# Reshaping a minibinder against the molybdopterin synthase sulfur carrier subunit

The target was the sulfur carrier subunit of molybdopterin synthase from Gammaproteobacteria: MIKVLFFGQLKDQVQTGSIEVAQSVEDVANLKKTLVLYHPQWSEYLSADSTLVAVNQTIGNENTLLTDGDEVAFFPPVTGG

The starting design was a 70-residue minibinder: QNYSEAEVELLRQTSPFRTMHRALRQLYREIRRDPGRARELQRQADAVIEAMRDDFPEEIIEIIIAEALQ

Structure prediction before any mutation:
């Protein structure tokens, strides 16, 4: 089970602060694909180049590996970028 | 608004506080260690700070930033 947290404007855009993902995911990129598979309307908010991610409270990237029990937090990009 | 030490201690235990505080502290440490990436890392720090506005009042955000810079 992976716990996903949405911070900032992402909470409003996805209409929740958190979700649990029971599916097996290998890394952050795979987690994003899984989230978009089950929530297609989230695709524009979770695009790889604009979204900052933290895994277990440590800044990561698309290739950060995930294991059961991990906590993944997404932050929206800052405008002007 | 003024927050007591006890109120701040309760907030420190929340997931948003812990995540954003640790993420910001990590980013500031990396900026000091790698000036060549400072612009990119500062943009990431700004994203974390902007996200705090949805979870915390400005007084608490100022505390988080001050502690992350330590």
């Amino acid at each position: 089970m992976i716990k996903v947290l949405f911070f900032g404007q992402l909470k409003d855009q996805v209409q929740t602060g958190s979700i649990e993902v029971a599916q097996s995911v290998e890394d952050v990129a795979n987690l994003k694909k899984t989230l978009v598979l089950y929530h297609p309307q989230w695709s524009e908010y979770l695009s790889a180049d604009s979204t900052l991610v933290a895994v277990n409270q440590t800044i990561g990237n698309e290739n950060t590996l995930l294991t059961d029990g991990d906590e993944v937090a997404f932050f929206p990009p800052v405008t002007g970028g | 608004q003024n927050y007591s030490e006890a109120e701040v201690e309760l907030l420190r235990q929340t997931s948003p506080f812990r995540t954003m505080h640790r993420a910001l502290r990590q980013l500031y440490r990396e900026i000091r260690r790698d000036p060549g990436r400072a612009r990119e890392l500062q943009r990431q720090a700004d994203a974390v700070i902007e996200a705090m506005r949805d979870d915390f009042p400005e007084e608490i955000i100022e505390i988080i930033i001050a502690e992350a810079l330590q």

The site centered on the target's strands, where F7, L52, I59 and F75 offered a hydrophobic surface. Around it lay a helix bearing Q9, K11 and D12, the polar residues Q57 and E71, and a loop running from P76 to T79.

The binder met this site with two helices. Helix 2 laid P16, T19 and M20 against target F7, and A23, Q26 and L27 against target I59. Helix 3 placed Q44 on target L52, V48 and A51 on target F75, and D54 and D55 beside the target's helix.

All structures and binding outcomes here were computed, and none was measured. Each mutant was built from, and compared with, the best design up to that point, called the parent.

## A47Q

Once A47Q was made, the predicted interaction with the target was strengthened. The alanine on helix 3 had only grazed target L52, P76 and V78. Glutamine reached farther, packing against target L52, P77 and V78 and hydrogen bonding to the backbone of target S50 and P76.

Loops often leave backbone groups available for pairing, and an amide on a flexible side chain probably suited this spot by pairing with them while filling space. This mutant became the parent.

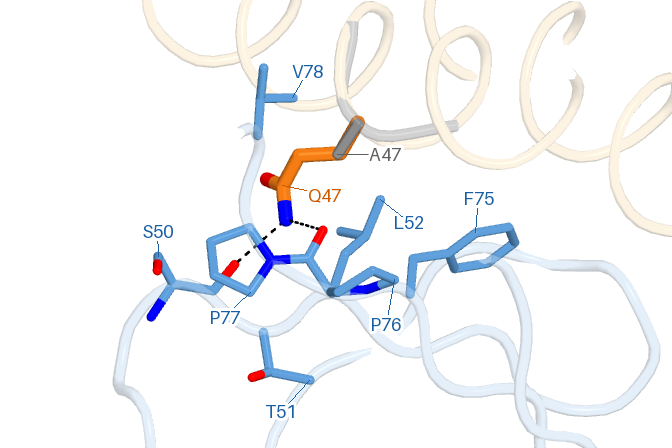
Binder change A47Q, with the old side chain in gray, the new one in orange, and target residues including S50, L52, P76 and V78 in blue. In every panel, a dashed line is a polar contact in that particular model; some don't hold up in repeat predictions, and the text doesn't count them.

## A51S

The predicted interface for A51S was far worse than the parent's. On helix 3, A51 had touched both target F7 and F75, whereas serine kept only F7. Elsewhere, binder S15 gained a hydrogen bond to target E71, and binder T19 lost contact with target Q57.

A hydroxyl set against aromatic rings can give up water without finding a good partner, which may explain why so small a change cost so much. The parent was kept.

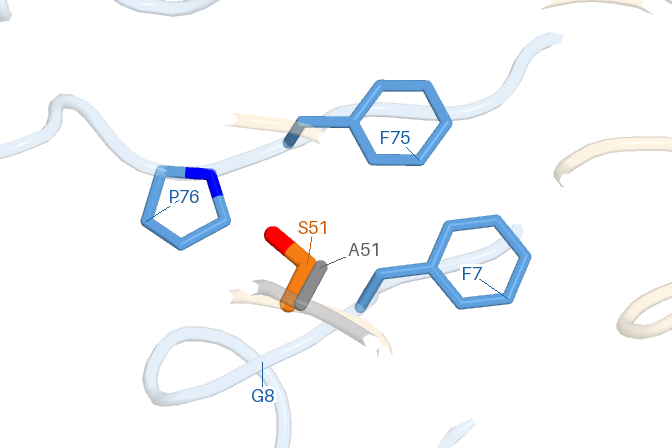
Binder change A51S beside target F7, G8, F75 and P76.

## D55Y

Carrying D55Y, the binder formed a modelled interaction far weaker than the parent's. The helix 3 aspartate had made a salt bridge with target K11, and tyrosine instead lay against target F7 and K11. Neighboring binder D54 lost its hydrogen bond to the backbone of target Q9, while binder T19 traded contact with target Q57 for a hydrogen bond to target E71.

The bulky ring may have disturbed the fit along this edge despite its new contacts. The change was dropped.

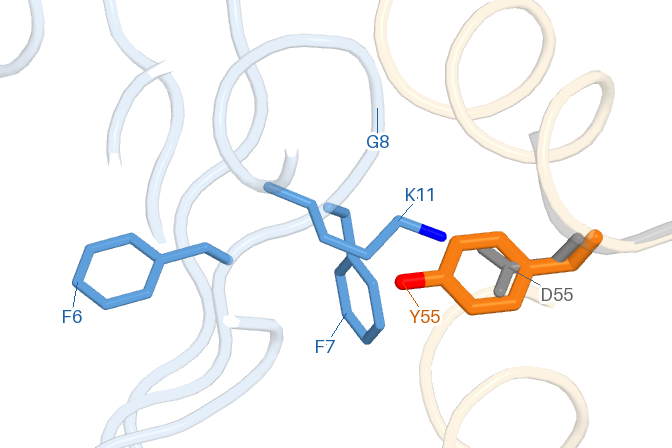
Binder change D55Y with target F6, F7, G8 and K11.

## T19K and D46Y

T19K and D46Y together gave what was predicted to be a far poorer binder than the parent. T19 on helix 2 had rested on target F7 and Q57, and D46 on helix 3 had just brushed target V78.

The mutant could not be placed reliably on the target, so there were no new contacts to interpret. A charged lysine beside target F7 could plausibly be costly, but the effects of the two changes could not be separated. Neither was kept.

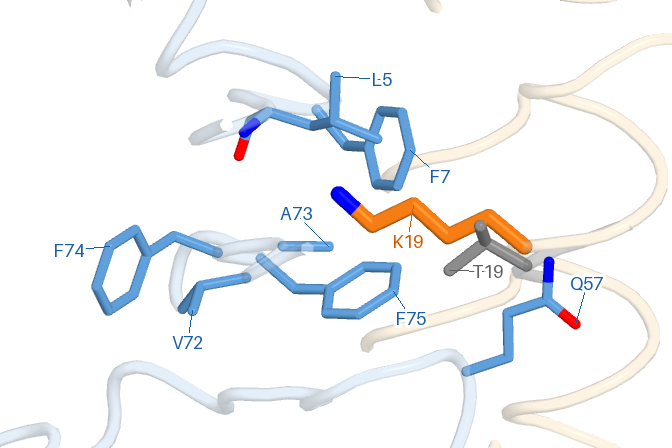
Binder change T19K, with the mutant laid onto the parent's pose, near target L5, F7, Q57 and A73.

## R22H

With R22H in place, the predicted interaction stayed about as it was in the parent. Like arginine, histidine at this helix 2 position leaned on target Q57, and it added a hydrogen bond to that residue's backbone. The backbone of binder D54 also gained a hydrogen bond to target K11.

New hydrogen bonds need not bring a net gain, since they often replace bonds to water. The parent kept R22.

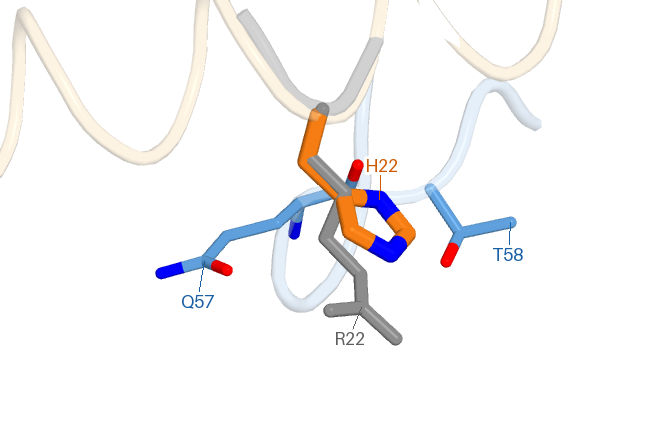
Binder change R22H next to target Q57 and T58.

## M20V and D54Y

The computed interface for M20V with D54Y was better than the parent's. On helix 2, valine preserved methionine's contacts with target F7 and F75 using a shorter, less flexible side chain. On helix 3, D54 had touched target G8 and bonded to the backbone of target Q9, but had sat near the like charge of target D12. Tyrosine removed that charge, packed against target G8 and Q9, and hydrogen bonded to the latter.

Binder S15 and R22 gained hydrogen bonds to target E71 and Q57, respectively, while binder T19 left target Q57 and binder A51 left target F75. Relief of repulsion was a plausible contributor, although neither change was made alone. Both passed into the new parent.

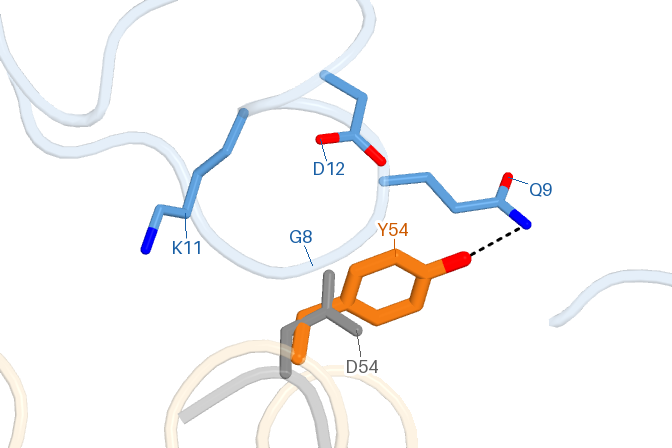
Binder change D54Y among target G8, Q9, K11 and D12.

## L27F and A51S

With L27F and A51S, the binder was predicted to interact far more weakly than the parent. Phenylalanine on helix 2 kept leucine's contact with target I59 and also reached target L52. Serine touched target F7, as alanine had. Binder Q47 gained a hydrogen bond to the backbone of target F75, and binder Q26 lost contact with target T58.

A51S had already done badly alone, making it the likelier cause and leaving the effect of L27F unresolved. Both were discarded.

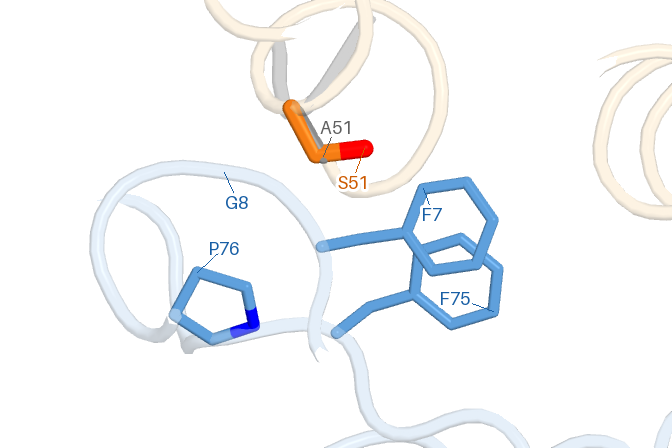
Binder change A51S, from the double mutant, facing target F7 and F75.

## E50D

E50D left the binder roughly on par with the parent in predicted binding. The helix 3 glutamate had hardly reached target V78, whereas the shorter aspartate settled against it. With the charge unchanged, this extra contact apparently mattered little, and the parent stood.

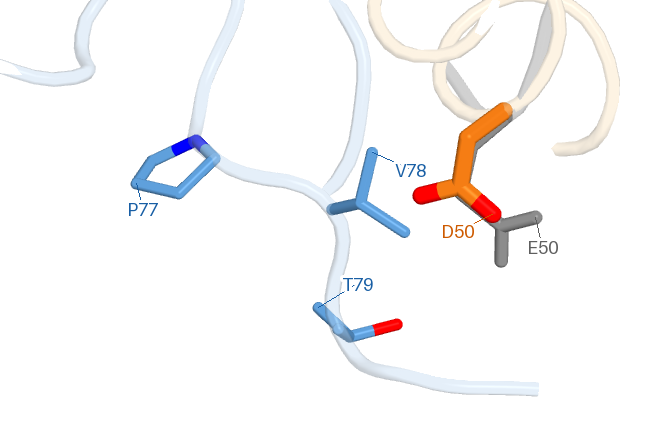
Binder change E50D alongside target P77, V78 and T79.

## Q26L and Q44W

Once Q26L and Q44W were made, the modelled interaction was severely undermined. Q26 on helix 2 had touched target T58 and I59 and hydrogen bonded to the I59 backbone. Leucine, whose side chain cannot make that bond, kept only target T58. On helix 3, tryptophan retained Q44's contact with target L52 and extended to target I59.

Binder A23 also lost contact with target I59, and binder R22 lost its hydrogen bond to target Q57. The missing amide at position 26, crowding by tryptophan, or both may have unsettled helix 2. The pair was rejected.

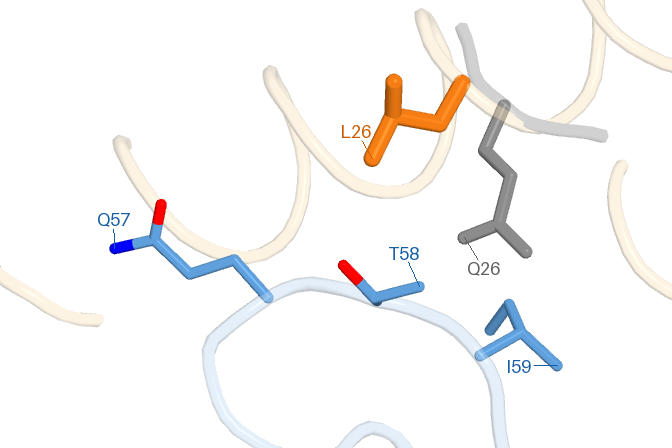
Binder change Q26L opposite target Q57, T58 and I59.

## D55K

For D55K, the predicted interface was worse than the parent's. Aspartate had touched target F7 and paired with target K11, but lysine found no lasting partner. Binder Q47 and A51 gained contacts with target F75, which did not make up the loss.

Placing a positive charge near target K11 probably introduced repulsion. The parent kept D55.

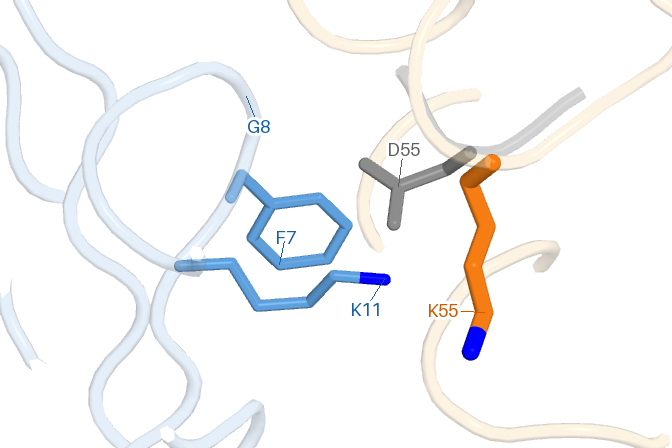
Binder change D55K near target F7, G8 and K11.

## Q47F and V48I

Carrying Q47F and V48I on helix 3, the binder had a far weaker computed interaction than the parent. Phenylalanine preserved the packing against target L52, P77 and V78 but lost glutamine's hydrogen bonds to the backbone of target S50 and P76. Isoleucine kept valine's contact with target F75 and added target L52.

This suggested that hydrophobic contact could not replace those backbone bonds, though crowding by isoleucine could also have contributed. Neither change went forward.

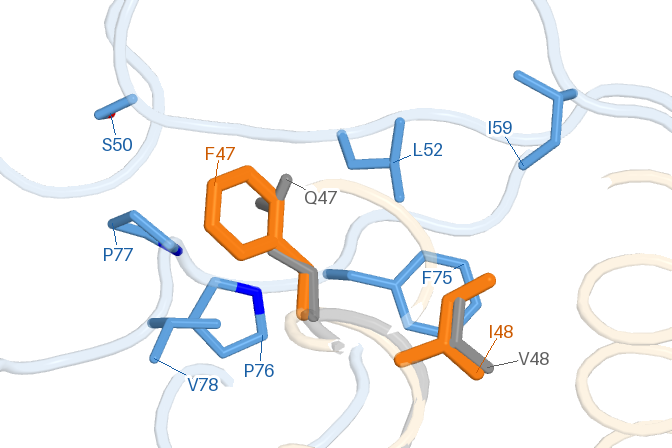
Binder changes Q47F and V48I with target S50, L52, F75, P76 and V78.

## Y54T

The Y54T mutant was expected to bind about as well as the parent. Tyrosine had covered target G8 and Q9 and hydrogen bonded to Q9. Threonine instead touched target G8 and bonded to its backbone.

The ring therefore seemed dispensable, consistent with the idea that a neutral, polar side chain was enough near target D12. Y54 stayed in the parent.

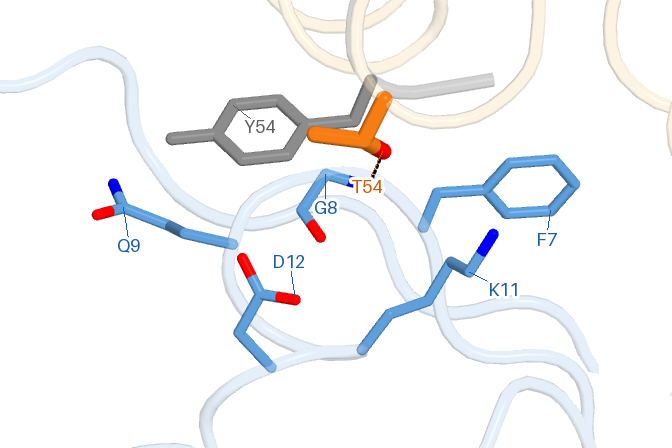
Binder change Y54T beside target G8, Q9 and D12.

## T19I and E50D

Once T19I and E50D were made, the predicted interaction was strengthened. T19 on helix 2 had touched only target F7, whereas isoleucine spread across target L5, F7, E71 and A73. Aspartate 50 again lay closer against target V78 than glutamate had, and now hydrogen bonded to the backbone of target T79. Binder R22 lost its hydrogen bond to target Q57.

Because E50D alone had been neutral on this same parent, the gain pointed to T19I, whose larger, nonpolar side chain likely suited the mostly hydrophobic strand surface. The new bond to target T79 left room for a joint effect. This mutant became the parent.

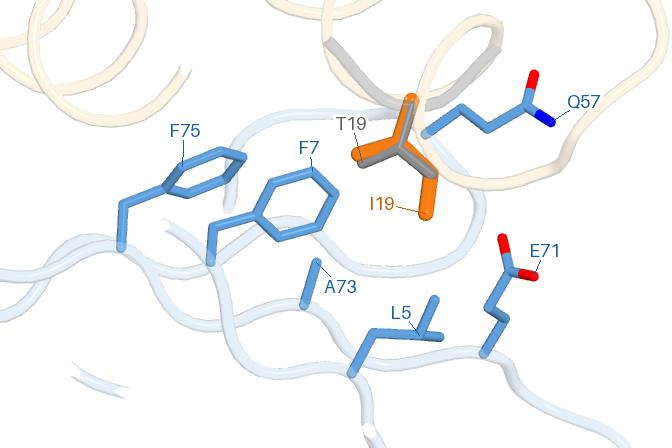
Binder change T19I over target L5, F7, E71 and A73.

## D55A

The modelled interface for D55A was about equal to the parent's. Alanine gave up the salt bridge with target K11 and made no persistent contact. Binder A51 regained target F75, while binder Q47 lost target V78.

The salt bridge thus appeared expendable in this parent. The earlier losses with tyrosine and lysine more likely arose from the bulk or positive charge they introduced. The parent was unchanged.

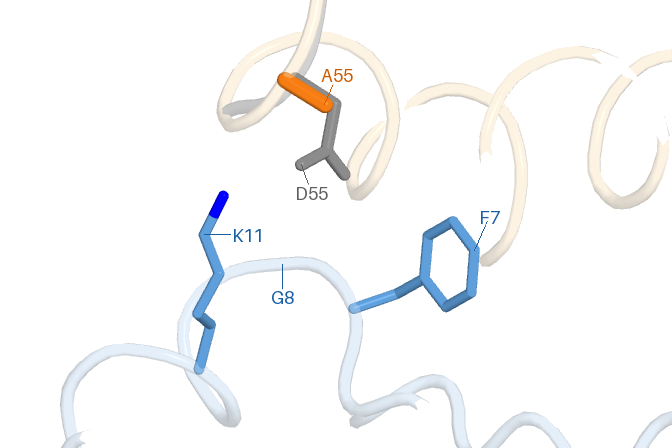
Binder change D55A facing target F7, G8 and K11.

## R18I and D50A

With R18I and D50A, the binder roughly matched the parent's predicted interaction. On helix 2, isoleucine rested on target Q57, which arginine had only skimmed, and binder R22 recovered its hydrogen bond to that residue. Alanine 50 lost the bond to the backbone of target T79 and most of the contact with target V78.

Either both effects were small or they offset each other. Neither change was adopted.

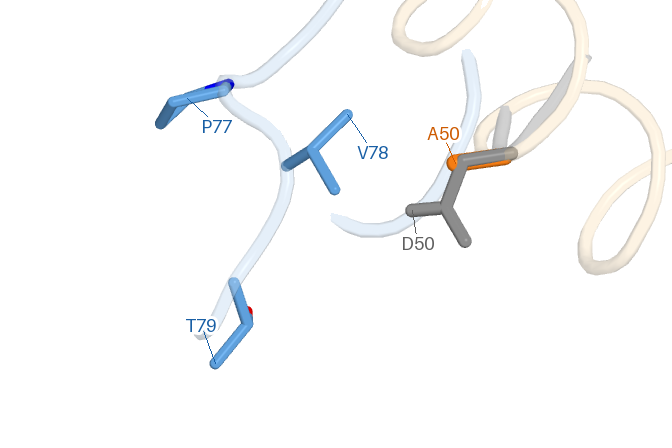
Binder change D50A next to target P77, V78 and T79.

## R22E and D55E

R22E and D55E produced a binder predicted to be on par with the parent. Position 22 still leaned on target Q57 despite its reversed charge. E55 preserved the salt bridge with target K11 and added contact with target F7. Binder A51 picked up target F75, and binder D50 lost its bond to the backbone of target T79.

Both glutamates kept the contacts of the residues they replaced, which may explain the tolerance. The parent was retained.

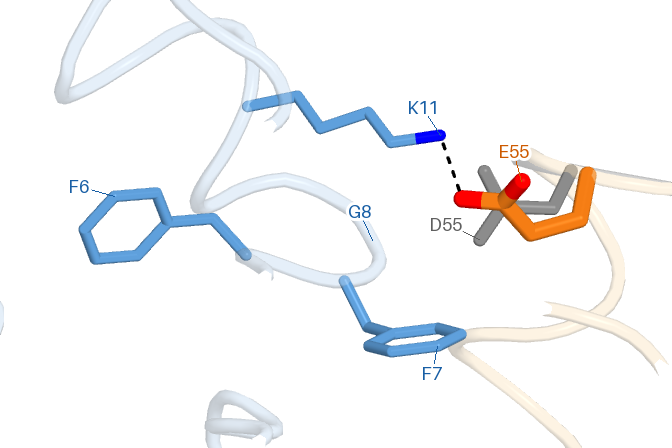
Binder change D55E with target F6, F7, G8 and K11.

## The resulting design

The best design carried T19I, M20V, A47Q, E50D and D54Y: QNYSEAEVELLRQTSPFRIVHRALRQLYREIRRDPGRARELQRQADQVIDAMRYDFPEEIIEIIIAEALQ

It was predicted to bind far better than the starting design, and its interface was modelled with confidence.

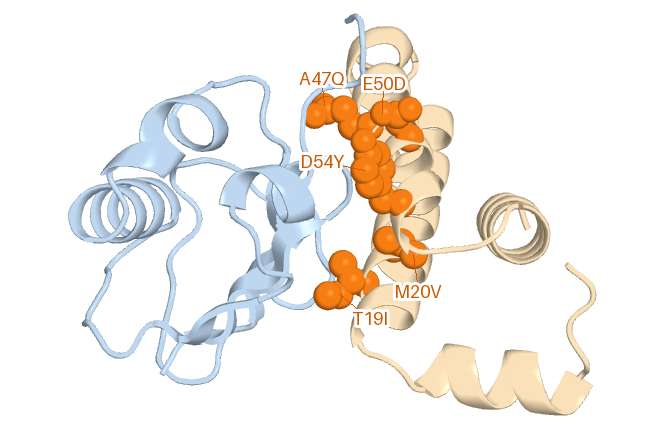
The whole final complex, with the target in pale blue, the binder in pale orange, and side chains that differ from the start as orange spheres.

## What this target wants from a binder

The predictions favored nonpolar side chains over target F7 and F75: isoleucine at binder position 19 and alanine at 51, supported by P16, V20 and V48. Beside that patch, they favored glutamine at binder position 47, able to reach the backbone of target S50 and P76. Binder Q26 made a similar bond to target I59 and seemed worth preserving, though it was never changed alone.

The edges were more permissive. Neutral tyrosine and threonine served equally at binder position 54, near target D12. Position 55 accepted either acidic residue or alanine, and positions 18, 22 and 50 tolerated the changes tried.

The predictions argued against serine at binder position 51 and against a bulky ring or positive charge at 55. They also disfavored the pairs T19K with D46Y, Q26L with Q44W, and Q47F with V48I. The last two shared a trade best avoided on this target, giving up hydrogen bonds to its backbone for more hydrophobic side chains.